# Reading a nanobody interface on a Fido domain protein

The starting design is a 121-residue nanobody that sets all three CDR loops against a Fido domain-containing protein from Anoxybacillus vitaminiphilus.

Target sequence: MLDHLLRFLHPLRDGNCRPFLLFERMEYISKQLKAKIIIDIDVGYSENEGYTIRKFMLDEDEQFENRYKQAALIICKELFQKLPEKIEFYSLLNGTCRVVTIAEQDYKQALQTMSWKNSFFLKQKFLVV

Starting nanobody: QVQLVESGGGLVQAGGSLRLSCAASGFTGRIISIRWYRQAPGKEREWVAAIVPPLDSTYYADSVKGRFTISRDNAKNTVYLQMNSLKPEDTAVYYCNVLNLLPTGIIKDYWGQGTQVTVSA

The predicted pose of the binder on its target:
Amino acid sequence: MLDHLLRFLHPLRDGNCRPFLLFERMEYISKQLKAKIIIDIDVGYSENEGYTIRKFMLDEDEQFENRYKQAALIICKELFQKLPEKIEFYSLLNGTCRVVTIAEQDYKQALQTMSWKNSFFLKQKFLVV
Amino acid sequence: QVQLVESGGGLVQAGGSLRLSCAASGFTGRIISIRWYRQAPGKEREWVAAIVPPLDSTYYADSVKGRFTISRDNAKNTVYLQMNSLKPEDTAVYYCNVLNLLPTGIIKDYWGQGTQVTVSA
């Protein structure tokens, strides 16, 4: 577990890559959802004209990955005015990475899903981590 | 105390240029994004441009791409908006906006007082 985490972080440090977010817990009131989002962004790094976010997980969890993606797209669009090119999900137990490429339709779907959840369950707060 | 002060607005003929400045002070924690917004009379405030420290990646609304350039002078804690090829539809009050990640993890945004830009035909 720690061994895999160190391997995943090593290229960012020793490759002279300087991410713009590193293990940030963010609490933000989304203007689109009119609801609070609490989310951890473990790495945010720039590449070309876009950026990537990275989430470390203990083990693979597709349901969490989908929920995380939805919240991350909303908060990232509002904070940075641009969607990430991809989200990288790293499993620390297995040392594996799942890459989710992001398209504009993913953002529209995230807004629809989270707006529905907010209205249906009367939620005004999303704790994603 | 956080302060954002815009300057550089004025009256200019279509096709002309202006450079807006936003002087920033008093922030704690980390600056996530520095943005320019504008608001024309009777319209909602709209996003114009953003610069994201520390790599200073820049982003623009489609309506201003290729005409406006956002930049930052870190030594002076100042953000600029160079506006070229101005059109009457660029007439608005222009606002500087900063997203600040506080040490508590809370993201808070701050707004300047605005500076008027008027573009005559």
């Amino acid at each position: 577990m720690l061994d895999h985490l160190l391997r995943f972080l090593h290229p960012l440090r020793d490759g002279n890559c300087r991410p713009f977010l590193l293990f940030e817990r963010m609490e933000y009131i989304s203007k689109q959802l009119k609801a609070k989002i609490i989310i951890d962004i473990d790495v945010g790094y720039s590449e070309n004209e876009g950026y990537t976010i990275r989430k470390f997980m203990l083990d693979e969890d597709e349901q969490f990955e989908n929920r995380y993606k939805q919240a991350a797209l909303i908060i990232c669009k509002e904070l940075f005015q641009k969607l990430p090119e991809k989200i990288e999900f790293y499993s620390l137990l297995n040392g594996t990475c799942r890459v989710v490429t992001i398209a504009e339709q993913d953002y529209k779907q995230a807004l629809q899903t989270m707006s529905w959840k907010n209205s249906f369950f009367l939620k005004q707060k999303f704790l994603v981590v | 105390q956080v302060q954002l002060v815009e300057s550089g607005g004025g009256l200019v003929q279509a096709g002309g240029s202006l450079r807006l400045s936003c002087a920033a002070s008093g922030f704690t924690g980390r600056i996530i994004s520095i943005r320019w917004y504008r608001q024309a009379p009777g319209k909602e405030r709209e996003w114009v441009a953003a610069i994201v420290p520390p790599l200073d990646s820049t982003y623009y609304a489609d309506s201003v791409k290729g005409r406006f350039t956002i930049s930052r002078d870190n030594a002076k804690n100042t953000v600029y908006l160079q506006m070229n090829s101005l059109k009457p539809e660029d007439t608005a009050v222009y606002y500087c906006n900063v997203l600040n990640l506080l040490p508590t993890g809370i993201i808070k945004d701050y707004w300047g007082q605005g500076t008027q830009v008027t573009v005559s035909a």

Every structure here is a model, and every change in binding is a computed estimate that no experiment has checked. Numbering runs sequentially along each chain, without an antibody scheme.

CDR3 lies along a target strand, where binder Gly105 and Ile107 form backbone hydrogen bonds with target Glu27. Binder Leu99 and Ile107 rest against Leu79 on a target helix, while binder Ile32 and Val52 meet its neighbor Phe80. Salt bridges join binder Arg30 to target Glu24 and binder Asp109 to target Lys31. Each variant is compared with the parent sequence, meaning the best design so far.

## The helix and the strand beside CDR3

What happens with Ser33Phe/Tyr59Met in the binder's CDR1 and CDR2?

Prediction: Computed binding goes down sharply. In the parent, Ser33 only grazes target Leu79, and Tyr59 leans on target Lys82. The variant cannot be placed reliably, so its contacts are unknown. Phenylalanine may crowd the helix, but either mutation could be responsible.

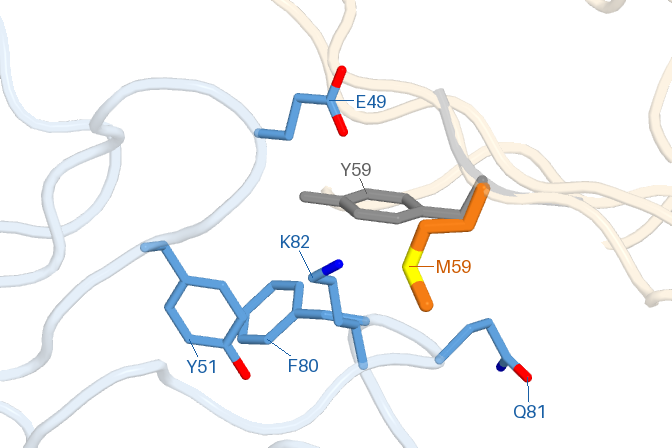
Tyr59Met, overlaid on the parent's pose near target Phe80, Gln81 and Lys82, with the old side chain gray, the new one orange and target residues blue. Throughout, dashed lines are the polar contacts of just the one model drawn; the discussion ignores those that don't recur across predictions.

How does CDR3 respond to Leu101Ser/Ile107Lys?

Prediction: Computed binding falls a long way. Leu101 starts against target Glu24, and Ile107 among target Met26, Tyr28 and Leu79. No dependable pose emerges afterward. Burying a lysine charge among those largely nonpolar side chains is plausibly costly, though shortening residue 101 may also hurt.

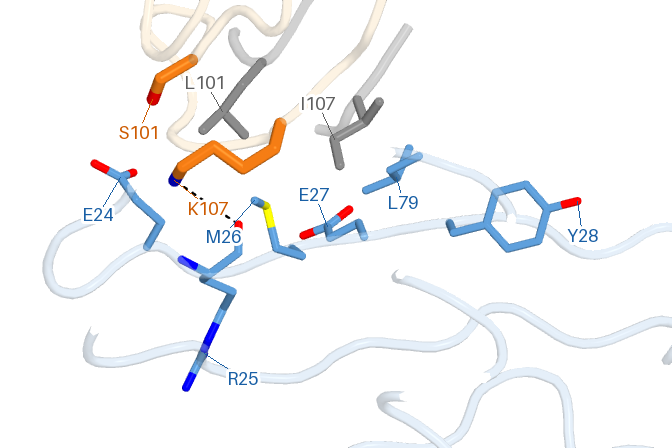
Leu101Ser/Ile107Lys beside target Glu24, Met26, Tyr28 and Leu79.

What about Leu99Arg alone, also in CDR3?

Prediction: This single mutation sends computed binding far down. Leucine offers target Leu79 a matching hydrocarbon surface, whereas the arginine variant finds no convincing placement. A long, charged side chain probably fits poorly here. The starting design remains the parent sequence.

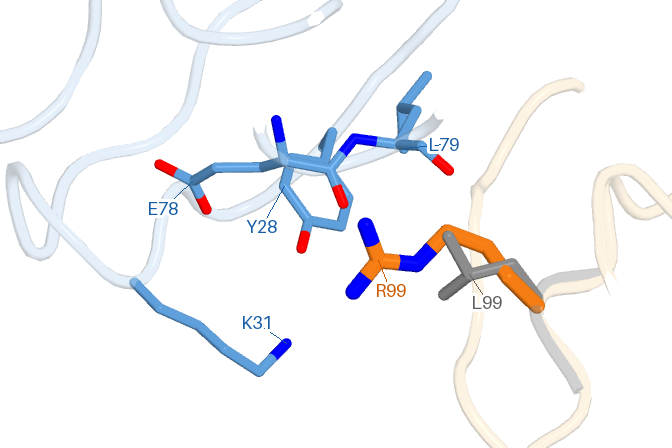
Leu99Arg, overlaid on the parent's pose near target Tyr28, Lys31, Glu78 and Leu79.

What does one extra carbon do in CDR2, with Val52Leu?

Prediction: Computed binding goes up, and this variant becomes the parent sequence. Both side chains touch target Phe80, so the contact changes lie elsewhere. Binder Leu55 now reaches target Phe20, Tyr51 and Phe80, while binder Arg35 loses its hydrogen bond to the target Leu79 backbone. The loop may settle differently and bury more aromatic surface.

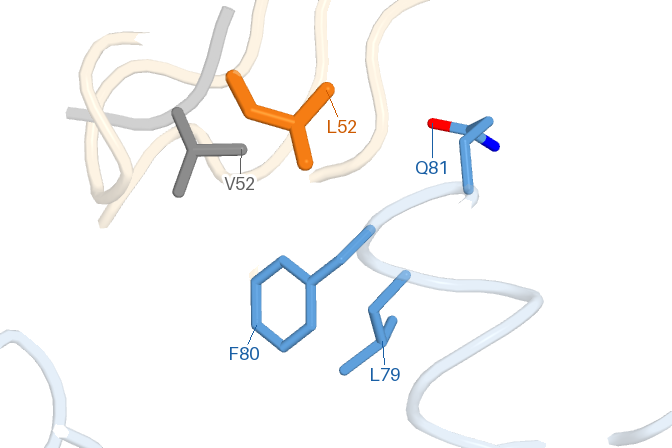
Val52Leu beside target Leu79, Phe80 and Gln81.

## The backbone pairing and the charged edges

Where does Tyr59Leu/Gly105Asp take the binder?

Prediction: Computed binding goes down steeply. The parent's Tyr59 contacts target Lys82, and Gly105 pairs with the backbone of target Glu27. The variant's position is uncertain. Aspartate could be repelled by Glu27 or disturb a loop shape that glycine allows, but its effect cannot be separated from that of Tyr59Leu.

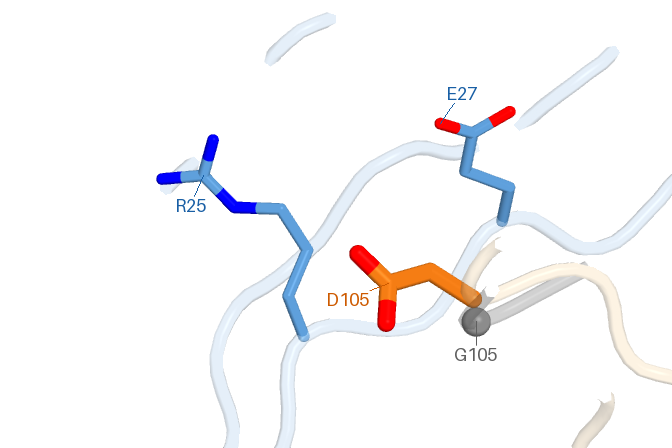
Gly105Asp beside target Arg25 and Glu27.

And if the pair is Tyr59Phe/Ile107Lys?

Prediction: There is a large drop in computed binding, with no trustworthy pose. Binder residue 59, next to target Lys82 in the parent, loses only a hydroxyl. Residue 107 gains a charge where isoleucine meets target Met26, Tyr28 and Leu79. Lys107 now appears in two poor variants, which makes it the likelier cause, although neither tests it alone.

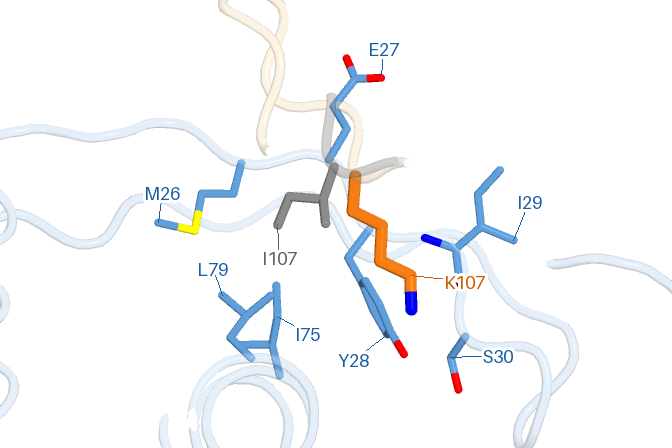
Ile107Lys, overlaid on the parent's pose near target Met26, Glu27, Tyr28 and Leu79.

What follows from Arg30Trp/Ile106Asn, in CDR1 and CDR3?

Prediction: Computed binding goes far down. Arg30 supplies a hydrogen bond to the target Phe20 backbone and a salt bridge to target Glu24, while Ile106 lies against target Glu27. Tryptophan cannot form that salt bridge, and asparagine offers less nonpolar surface. Either could matter, but there is no reliable structure to tell them apart.

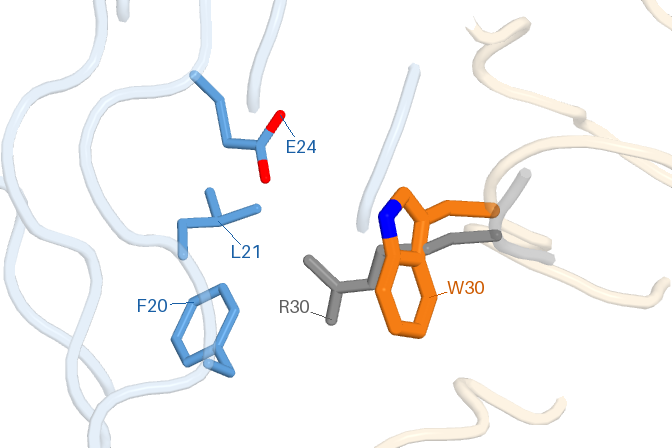
Arg30Trp, overlaid on the parent's pose near target Phe20, Leu21 and Glu24.

How does the binder fare with Tyr59Asp/Ile107Val?

Prediction: Computed binding rises, and both mutations join Leu52 in the parent sequence. Asp59 gives up tyrosine's contact with target Lys82 and just brushes target Gln81. Val107 keeps the backbone bond to target Glu27 and the contact with Tyr28, but no longer reaches Met26 or Leu79. These losses do not explain a gain. A negative charge in the neighborhood of Lys82 might help, though no salt bridge appears.

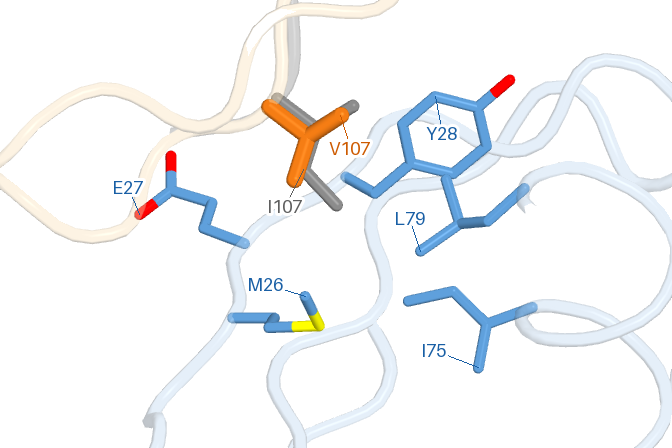
Ile107Val beside target Met26, Glu27, Tyr28 and Leu79.

## Around target Glu24 and Met26

Which way does Arg30Tyr/Leu101Asp move the design?

Prediction: Computed binding drops heavily. In this parent, binder Arg30 bonds to the target Phe20 backbone, and binder Leu101 touches target Met26. The variant has no well-defined pose. Removing a positive charge and adding a negative one near target Glu24 may make the surfaces repel.

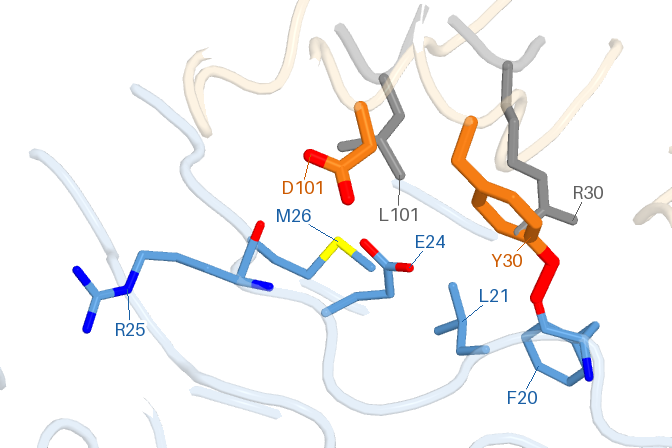
Arg30Tyr/Leu101Asp beside target Phe20, Glu24 and Met26.

What comes of Leu52Val/Leu101His, which restores the binder's original valine and puts a ring at 101?

Prediction: Computed binding goes up, and both mutations are carried forward. Val52 touches target Phe80, as leucine does. His101 keeps the contact with target Met26, adds one with Glu24 and hydrogen-bonds to the Arg25 backbone. A ring that both packs and bonds seems suited to this partly polar strand, although the pair shares the credit.

Elsewhere, binder Ser33 gains a hydrogen bond to the target Leu79 backbone, and binder Ala50 and Leu99 reach target Gln81 and Tyr28, respectively. Binder Leu55 lets go of target Phe80.

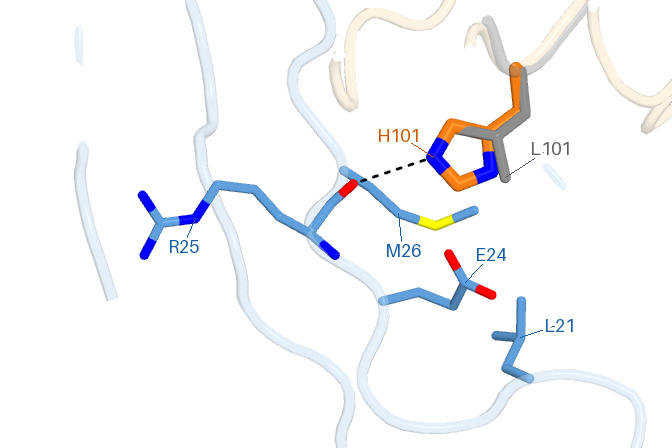
Leu101His beside target Leu21, Glu24, Arg25 and Met26.

## The target's aromatic residues and their neighbors

What if Asp59Tyr returns the original tyrosine to CDR2?

Prediction: Computed binding goes down by a wide margin, so Asp59 stays. Tyrosine trades a glancing contact with target Gln81 for packing against Lys82. Meanwhile, binder Leu55 loses target Phe20 and Tyr51, and binder Leu99 loses target Tyr28. This isolates a preference for aspartate over tyrosine in this parent, perhaps because of its charge, or because the bulky ring shifts the binder.

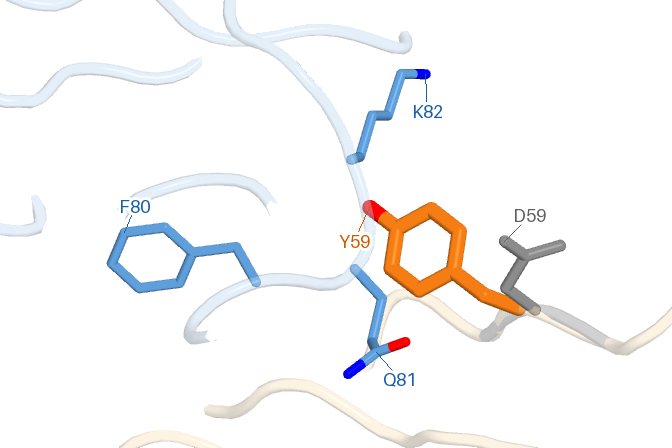
Asp59Tyr beside target Phe80, Gln81 and Lys82.

How do CDR2 and CDR3 take Pro54Phe/Val107Asn?

Prediction: The pair brings computed binding down sharply. Phe54 meets target Phe20, as proline does. Asn107 keeps the backbone pairing with target Glu27, adds another hydrogen bond to that backbone and still touches Leu79, but loses Tyr28.

Binder His101 swaps packing on target Glu24 for a hydrogen bond to it and releases the Arg25 backbone. Binder Asp109 gains a hydrogen bond to target Tyr28, while framework Trp47 leaves target Gln81. The new bonds may fail to repay lost packing or the loss of proline's rigidity.

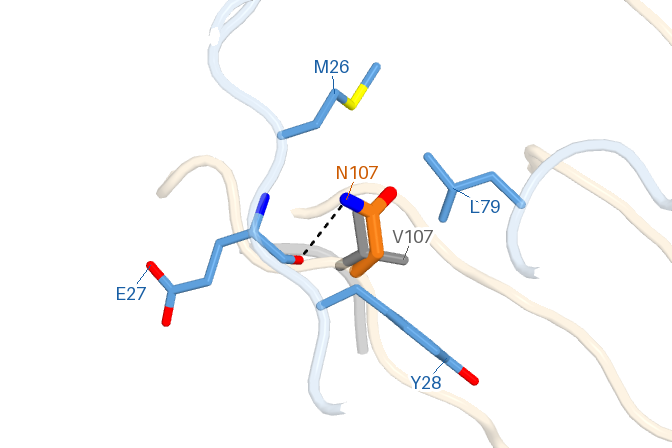
Val107Asn beside target Met26, Glu27, Tyr28 and Leu79.

What does Leu99Ser do to CDR3?

Prediction: Computed binding holds about level, and the parent keeps Leu99. Leucine touches target Tyr28 and Leu79, whereas serine makes no lasting contact. Binder Asp109 now packs against Tyr28 and hydrogen-bonds to it, which may compensate. Taken with Leu99Arg, this suggests that the position tolerates a small polar group much better than a long charged one.

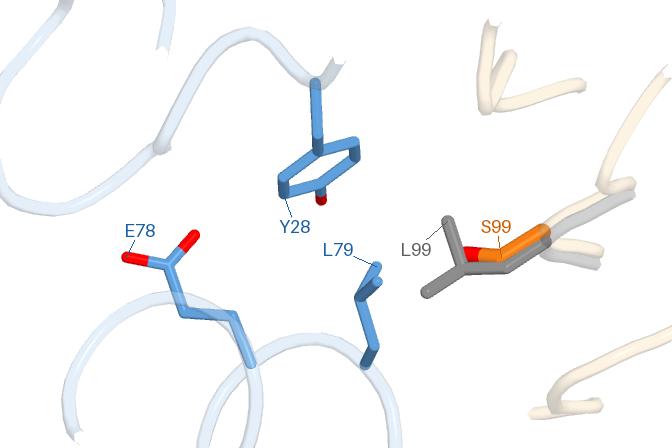
Leu99Ser beside target Tyr28, Glu78 and Leu79.

Suppose the binder carries Val52Ile/His101Ser: what then?

Prediction: Computed binding goes down. Ile52 preserves the contact with target Phe80. Ser101 only skims target Met26, giving up histidine's packing against Glu24 and Met26 and its bond to the Arg25 backbone. The contacts point to residue 101, though isoleucine may contribute.

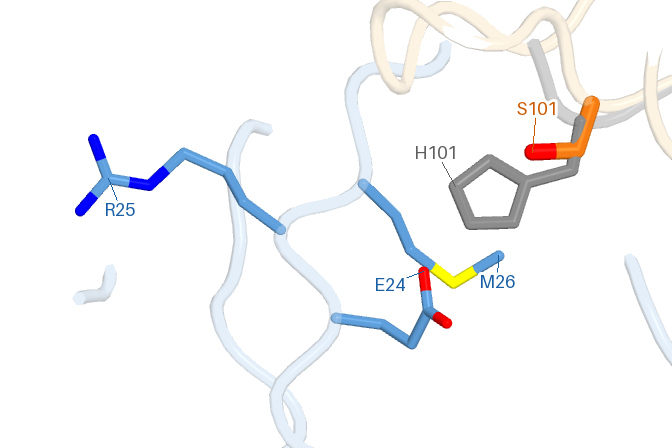
His101Ser beside target Glu24, Arg25 and Met26.

What is the effect of Ile32Lys/Leu99Val, in CDR1 and CDR3?

Prediction: Computed binding falls steeply, and the parent sequence stands. Ile32 covers target Leu79 and Phe80, and Leu99 touches target Tyr28 and Leu79. The variant cannot be positioned with confidence. Since position 99 tolerates serine, the likelier problem is lysine's charge against the nonpolar helix face.

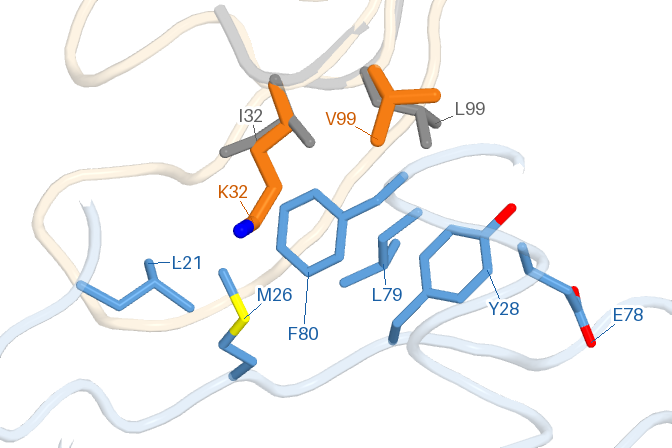
Ile32Lys/Leu99Val, overlaid on the parent's pose near target Tyr28, Leu79 and Phe80.

## The whole interface

The best design overall carries Tyr59Asp/Leu101His/Ile107Val, with position 52 back at valine. Its computed binding is far above that of the start, and its interface is predicted with confidence.

Final nanobody: QVQLVESGGGLVQAGGSLRLSCAASGFTGRIISIRWYRQAPGKEREWVAAIVPPLDSTDYADSVKGRFTISRDNAKNTVYLQMNSLKPEDTAVYYCNVLNHLPTGIVKDYWGQGTQVTVSA

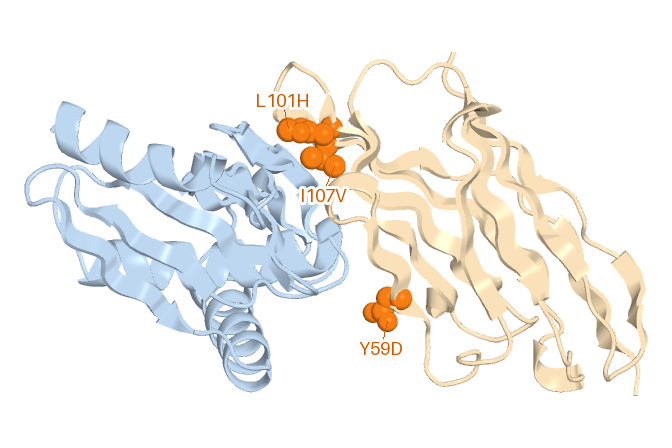
The final complex, with the target pale blue, the binder pale orange and the Tyr59Asp/Leu101His/Ile107Val side chains as orange spheres.

The predictions favor nonpolar cover for the target's hydrophobic surfaces: binder Ile32 and Val52 on target Phe80, Pro54 and Leu55 on target Phe20, and Val107 on target Tyr28 and Leu79. Leucine also serves at binder position 52, and position 99 accepts leucine or serine.

They also favor hydrogen bonds to the target's backbone. Binder Gly105 and Val107 pair with target Glu27, supported by backbone-directed bonds from binder Arg30, Ser33, Arg35 and His101. Histidine at 101 combines bonding with packing, aspartate is preferred over tyrosine at 59, and binder Asp109 matches the charge of target Lys31.

The predictions argue most directly against arginine at binder position 99. With less certainty, because the mutations come in pairs, they discourage lysine at 32 or 107, asparagine at 107, serine at 101, aspartate at 101 or 105 near the target's glutamates, and aromatic replacements for Arg30.